We start with an antibody Fv modelled against YbcN, a DNA base-flipping protein from Gammaproteobacteria. Every structure here is computed, and every effect on binding is predicted rather than measured.

Target: FRMVLKPWREKRSLSQNALSHMWYSEISEYLISRGKTFATPAWVKDALKHTYLGYETKDLVDVVTGDITTIQSLRHTSDLDTGEMYVFLCKVEAWAMNIGCHLTIPQSSEFQQLRDKQEA

Starting design: VH: QVQLVQSGAEVKKPGSSVKVSCKASGYTENQDYFSWVRQAPGQGLEYLGIIILLLGIANYNEKFKGRVTITADKSTSTAYMELSSLRSEDTAVYYCARPGGEGGEGNLPLGVWGQGTMVTVSS VL: DVVMTQSPLSLPVTLGQPASISCRSSQSLLYKNGPSPLYWFQQRPGQSPRRLIYKVSKRDSGVPDRFSGSGSGTDFTLKISRVEAEDVGVYYCMQHLHYPPTFGQGTKLEIK

Here is the predicted structure of the unmutated complex.
């Protein structure tokens, strides 16, 4: 019997994006338990993005006529910098708290590390 | 600055219903939810529930779920609380409130309060 | 529901003297993600409630530094280091960890 010991490596922190998806699932489970059976994780994601990120205006140009049509397109979280994503997650966490949903914040997560820096 | 303006005082008979409105006015970054709290004369505060304005989702204090209905009109930034089967014990000031605070703490509960609506239930 | 018990219910204080209000919860308010969601509200005579302290010890904007909050678990305290005339009113603690949020009975602060 031989145990192979590897050097301890610090666990990679949970990214803000990965945390957000975990939160959409937690919120979904909470809302469903409160009778909101339509509240899938995907529905929660879109609803919170609609609420806290909103839409941006895009101009579409017809390549034949040159006509411009202006549309609204939901902002993507992938377009957010680290600080913008932090603000969005703070809004989601507060929103959940207000309705009685207590989200999980891993201590090693990027979100928690950023929060610790804000409070230092 | 956000202000919450509530509908006027009501005098109701037992067994009837009352509907109180709460309109957000002024600048708001996110007016996504309203809470309702009541206070009987000379008594403390009692939480009724919350409505997520844009989603129309309500979460009630179970004590009131059978008699209280909380709704919202997104287009006018207005929340409503309706209390049915009124009794004299329902005589109270009814407050709406929403999150408020500085910076990232601006979403903490009950930060901005309406002026209150007196509902009196008497024969 | 979590019962919040305040003590004292009536608190007459001489101007300039300290005041202390206790709030005890029937269940732990330890929160896995940070400070307990424990709040203090002030209601001046004839006015709507005003949030004073959030997350146990943090003052809302515009709240004088003579107000301080402390506590953990089930026991929480609001202190006023030197009571002023404008501090007259009723003070409520509130927990927002266990749904529904619940308030203490209130403590009426009066000037002797």
């Amino acid at each position: 019997f031989r145990m192979v010991l590897k050097p301890w490596r610090e666990k990679r922190s949970l990214s803000q994006n990965a945390l957000s998806h975990m939160w959409y699932s937690e919120i979904s489970e909470y809302l469903i338990s409160r009778g909101k059976t339509f509240a899938t994780p995907a529905w929660v994601k879109d609803a919170l993005k609609h609420t806290y990120l909103g839409y941006e205006t895009k101009d579409l140009v017809d390549v034949v006529t040159g006509d411009i049509t202006t549309i609204q397109s939901l902002r993507h979280t992938s377009d957010l910098d680290t600080g913008e994503m932090y603000v969005f997650l703070c809004k989601v966490e507060a929103w959940a708290m207000n309705i009685g949903c207590h989200l999980t914040i891993p201590q090693s997560s990027e979100f928690q590390q950023l929060r610790d820096k804000q409070e230092a | 600055q956000v202000q919450l303006v509530q509908s006027g005082a009501e005098v109701k008979k037992p067994g009837s219903s009352v509907k109180v409105s709460c309109k957000a006015s002024g600048y708001t970054e996110n007016q996504d939810y309203f809470s309702w709290v009541r206070q009987a004369p000379g008594q403390g505060l009692e939480y009724l529930g919350i409505i997520i304005l844009l989603l129309g989702i309500a979460n009630y204090n179970e004590k009131f779920k059978g008699r209280v209905t909380i709704t919202a009109d997104k287009s006018t930034s207005t929340a409503y609380m309706e209390l049915s089967s009124l009794r004299s014990e329902d005589t109270a000031v009814y407050y709406c409130a929403r999150p408020g605070g500085e910076g990232g703490e601006g979403n903490l509960p009950l930060g901005v309060w309406g002026q209150g609506t007196m509902v009196t239930v008497s024969s | 529901d979590v019962v919040m018990t305040q003590s004292p219910l009536s608190l007459p204080v001489t101007l300039g003297q300290p005041a202390s209000i206790s709030c005890r919860s029937s269940q732990s308010l330890l929160y896995k993600n940070g400070p307990s969601p424990l709040y203090w509200f002030q209601q001046r005579p004839g006015q709507s409630p005003r949030r004073l302290i959030y997350k146990v010890s943090k003052r809302d904007s515009g709240v004088p530094d003579r107000f301080s909050g402390s506590g953990s678990g089930t026991d929480f305290t609001l202190k006023i280091s030197r009571v002023e005339a404008e501090d007259v009113g009723v003070y409520y603690c509130m927990q927002h960890l266990h749904y529904p949020p619940t308030f203490g009975q209130g403590t009426k602060l009066e000037i002797k």

Numbering is sequential along each chain. Binder residues carry VH or VL, and unprefixed residues belong to the target.

The heavy chain lies across the target's helices, with VH I50 and VH I52 meeting a patch formed by W95, N98 and I99. The light chain reaches the loop from H102 to I105. Each mutant is compared with its parent, the best design so far.

## VH E29D

Q: Is VH E29D predicted to bind worse than the parent?

A: No, it is about equivalent. Neither glutamate nor the shorter aspartate makes a steady target contact from this CDR-H1 position, which probably explains the indifference. Nearby, VH Y33 switches its hydrogen bond from N98 to Y52. We keep the parent.

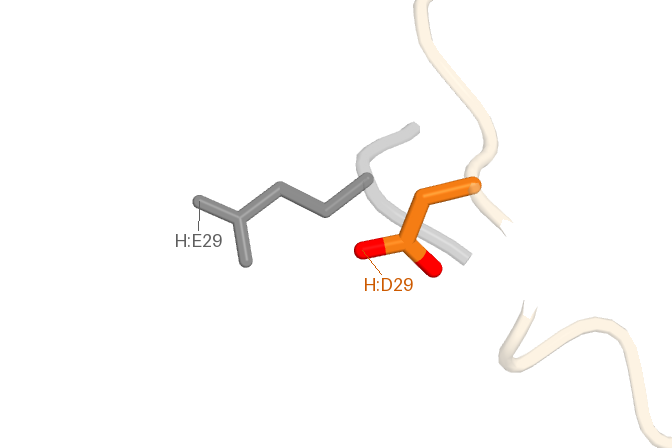
VH E29D, with the old binder laid onto the new pose, the old side chain gray and the new orange; target residues, blue in other close-ups, are too distant to draw. Only one of the repeated predictions is pictured each time, with dashes for its possible hydrogen bonds; the text counts only contacts that most of the models share.

## VL P37Y

Q: If you try VL P37Y, what do you anticipate for binding?

A: A large predicted decline. The CDR-L1 proline rests against M97, whereas the tyrosine mutant cannot be placed reliably. The bulky ring may not fit, or the loop may need proline's rigid backbone. Proline stays.

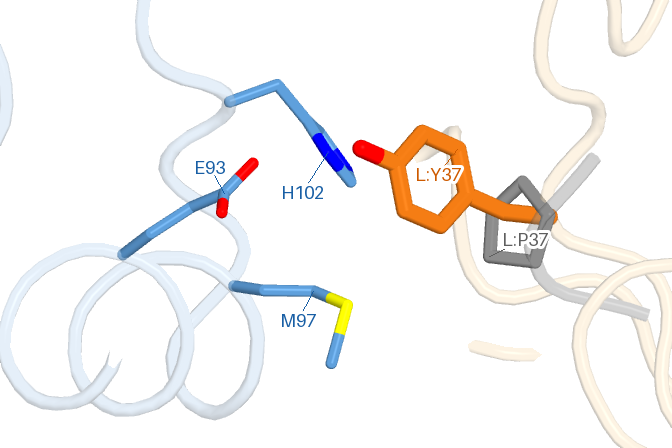
VL P37Y with target E93, M97 and H102.

## VH I57K

Q: Does VH I57K outperform the parent?

A: No, it is predicted to underperform badly. This CDR-H2 isoleucine touches K36, F38 and W43, and with lysine the model finds no dependable pose. In this parent's arrangement, a positive charge may sit poorly beside K36 and two aromatic rings. We discard the mutation.

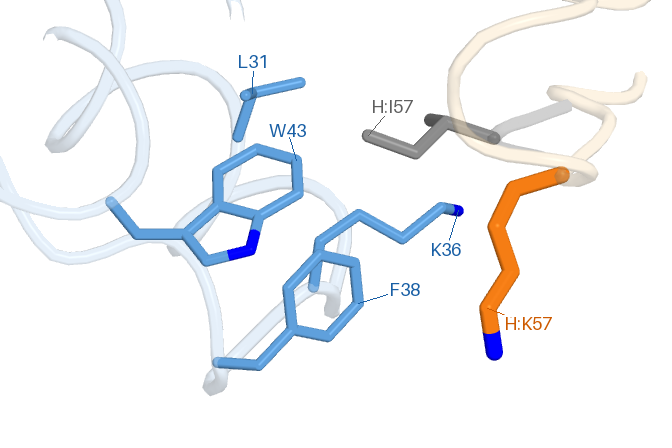
VH I57K with target L31, K36, F38 and W43.

## VH N107Q

Q: Would VH N107Q be a gain or a loss for binding?

A: A predicted gain. In CDR-H3, both amide residues touch A94 and hydrogen-bond to N98 through their backbone, so the local contacts do not explain it. Among the shifts elsewhere, VH N59 settles against R34 and the VL H96 backbone bonds to H102, while VL Y31 leaves M97. This mutant becomes the parent.

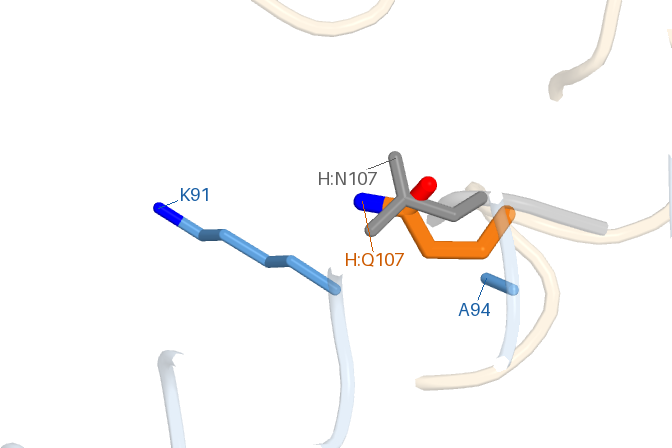
VH N107Q with target K91 and A94.

## VH N59D

Q: Does VH N59D bind worse than the parent?

A: No, its predicted binding is much the same. The CDR-H2 asparagine hydrogen-bonds to Y30, R34 and the I99 backbone. Aspartate instead forms salt bridges with R34 and K36. Its charge suits these basic residues, but apparently only repays the lost bonds. We keep asparagine.

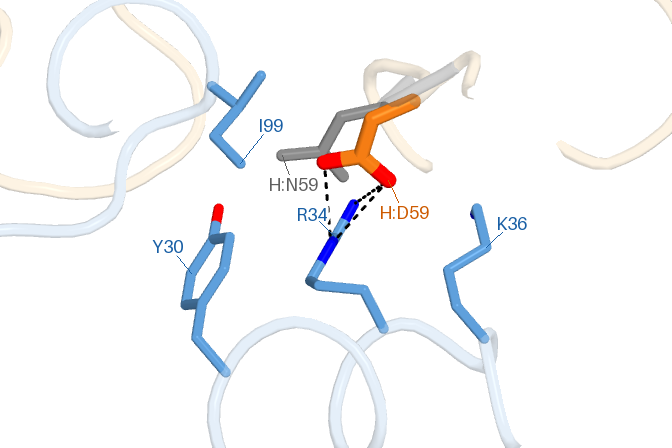
VH N59D with target Y30, R34, K36 and I99.

## VL N33V

Q: What would you expect from VL N33V?

A: A decline in predicted binding. This CDR-L1 asparagine lies against I105 and hydrogen-bonds to the backbone of L103 and I105. The mutant's pose is uncertain, but valine's side chain cannot make such bonds, a plausible reason for the drop. The parent stands.

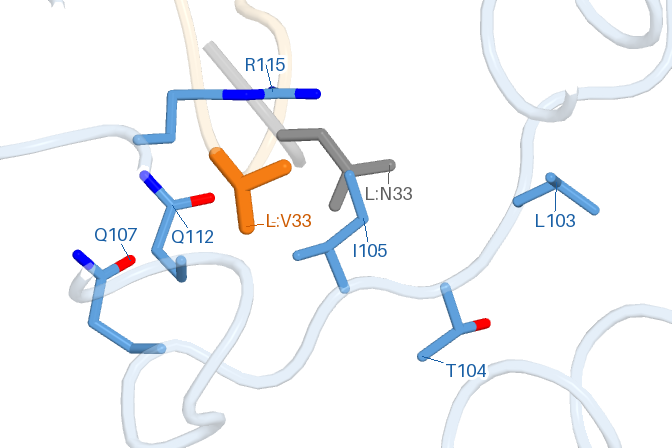
VL N33V with nearby target residues, including L103, T104 and I105.

## VH Y33P

Q: Does VH Y33P outperform the parent at binding?

A: Yes, by a wide predicted margin. The CDR-H1 tyrosine bonds to Y52 and leans on W95 and N98, while proline touches I99. VH Q31 now reaches T51, and VH L54 gains A47 and L48, although some contacts go, including that of VH I57 with W43. Removing the large ring may let the neighbouring residues seat better against the helices. We carry proline forward.

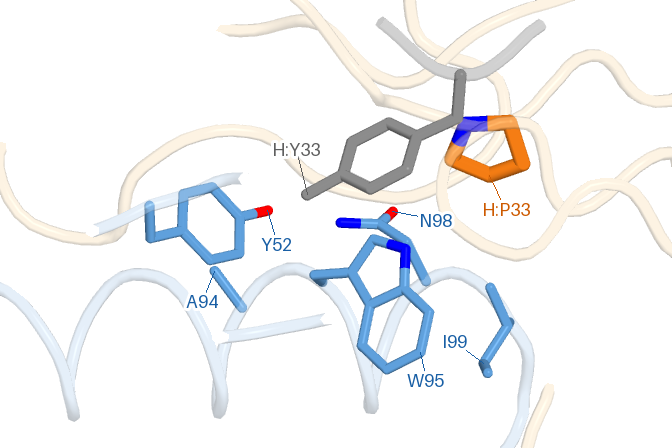
VH Y33P with target Y52, A94, W95, N98 and I99.

## VH I57K on the new parent

Q: Would VH I57K now be a gain or a loss?

A: Neither one, by prediction. Isoleucine here touches L31, K36 and F38, and lysine keeps the latter two, presumably through its hydrocarbon stem. VH N59 gains a bond to K36, while VH L54 loses some packing. With W43 no longer a contact, this site may accept charge more easily: a mutation's effect depends on its background. We retain isoleucine.

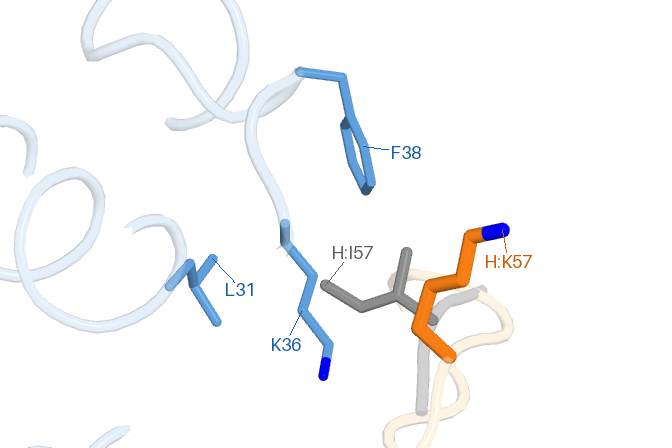
VH I57K with target L31, K36 and F38.

## VH D32F and VL N33S

Q: If you combine VH D32F with VL N33S, what do you anticipate?

A: A predicted improvement. In this parent the CDR-H1 aspartate has no steady partner, whereas phenylalanine covers the nonpolar A94 and W95. In CDR-L1, serine keeps the bond to the I105 backbone and touches T104 and I105. It gives up the L103 backbone bond, which VL Y31 picks up. Since the mutations arrive together, we cannot credit either alone. Both enter the parent.

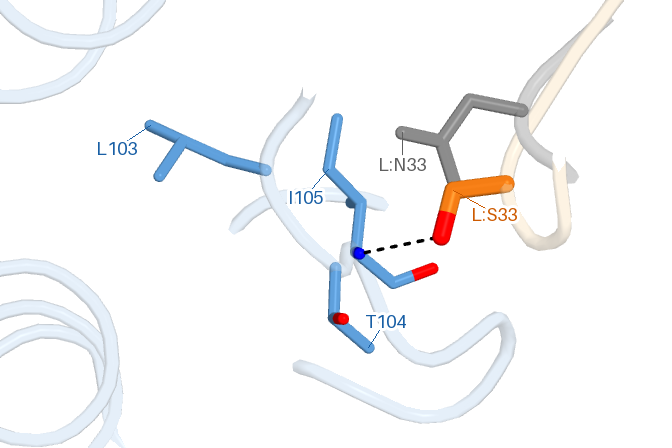
VL N33S with target L103, T104 and I105.

## VL H96R

Q: Is VL H96R worse at binding than the parent?

A: Yes, it is predicted to be far worse. The CDR-L3 histidine sits against N98, and its backbone bonds to H102. Arginine yields no trustworthy pose, so we can only infer that a long, charged chain replaces the compact ring poorly. Histidine stays.

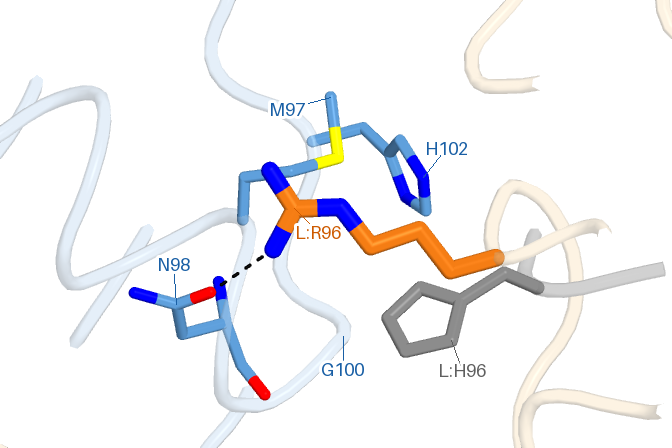
VL H96R with target M97, N98, G100 and H102.

## VH L54F

Q: Does VH L54F do better than the parent?

A: No, its modelled binding falls far short. The CDR-H2 leucine nestles among A47, L48, T51, Y52 and W95. Phenylalanine keeps only A47 and T51, and VH F32 loses A94 and W95. Both side chains are hydrophobic, so the likely problem is shape, with a flat ring fitting less well than branched leucine. We keep leucine.

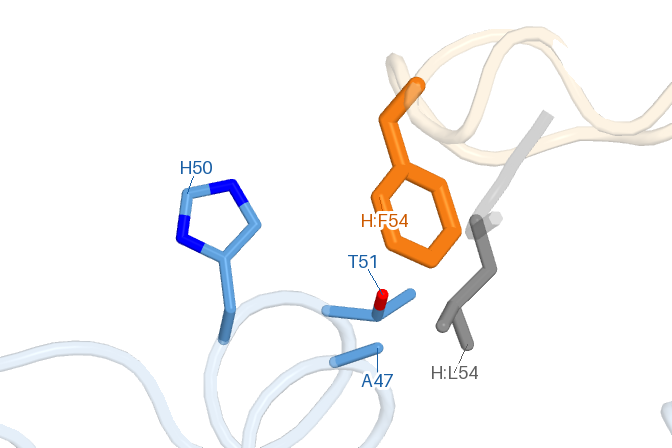
VH L54F, with the old binder laid onto the new pose, beside target A47, H50 and T51.

## VH Q107V

Q: Is VH Q107V a gain or a loss?

A: Neither, as computed binding hardly moves. Glutamine's only contact is now its backbone bond to N98, which valine also makes. That bond needs no particular side chain, which may explain the tolerance. Glutamine remains.

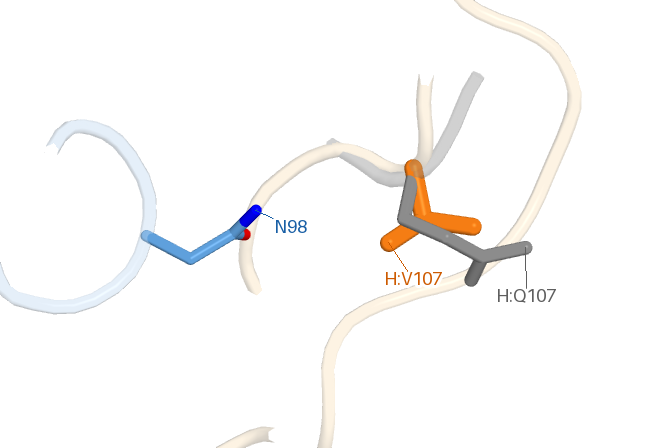
VH Q107V with target N98.

## VL H96N

Q: Does VL H96N bind worse than the parent?

A: Yes, much worse in the prediction. Asparagine keeps the backbone bond to H102 and adds a bond to the M97 backbone, but loses histidine's packing against N98. VH F32 also leaves A94 and W95, and VH E105 approaches the like-charged E119. Together with the arginine result, this suggests that the ring helps seat the interface. The parent stands.

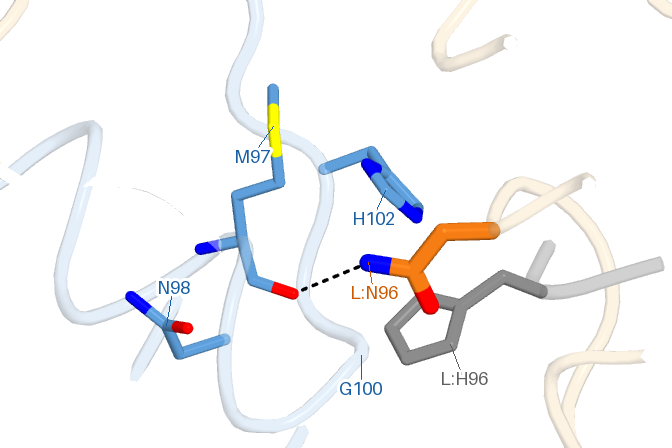
VL H96N with target M97, N98, G100 and H102.

## VH P33F

Q: What outcome do you anticipate for VH P33F?

A: A predicted decline. Phenylalanine keeps proline's contacts with N98 and I99 and adds W95, yet VH Q31 loses T51 and VH F32 loses A94 and W95. Like tyrosine, it seems to occupy W95 at its neighbours' expense. We keep proline.

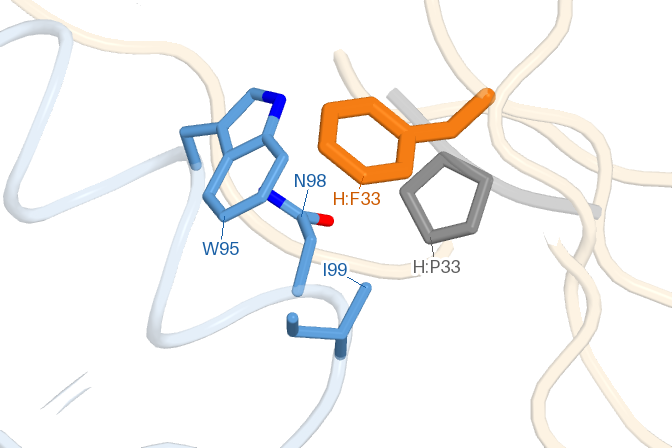
VH P33F with target W95, N98 and I99.

## What the target wants

The best design carries VH D32F, VH Y33P, VH N107Q and VL N33S. It is predicted to bind far better than the start, with a confidently modelled interface.

Final design: VH: QVQLVQSGAEVKKPGSSVKVSCKASGYTENQFPFSWVRQAPGQGLEYLGIIILLLGIANYNEKFKGRVTITADKSTSTAYMELSSLRSEDTAVYYCARPGGEGGEGQLPLGVWGQGTMVTVSS VL: DVVMTQSPLSLPVTLGQPASISCRSSQSLLYKSGPSPLYWFQQRPGQSPRRLIYKVSKRDSGVPDRFSGSGSGTDFTLKISRVEAEDVGVYYCMQHLHYPPTFGQGTKLEIK

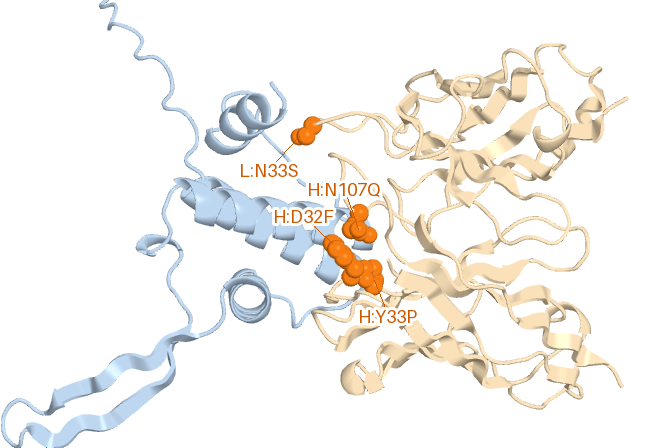
The final complex, with the target pale blue, the binder pale orange and side chains that differ from the start as orange spheres.

The predictions favor closely fitted hydrophobic side chains around W95 and I99: proline at VH 33, leucine at VH 54 and, though tested only in a pair, phenylalanine at VH 32. On the light chain they favor histidine at VL 96 against N98, proline at VL 37, and a small hydrogen-bonding residue at VL 33 facing the I105 backbone.

They allow asparagine or aspartate at VH 59 beside R34, and glutamine or valine at VH 107, while lysine at VH 57 is tolerated in only one background. They argue against aromatic rings at VH 33, VH 54 and VL 37, valine at VL 33, and arginine or asparagine at VL 96.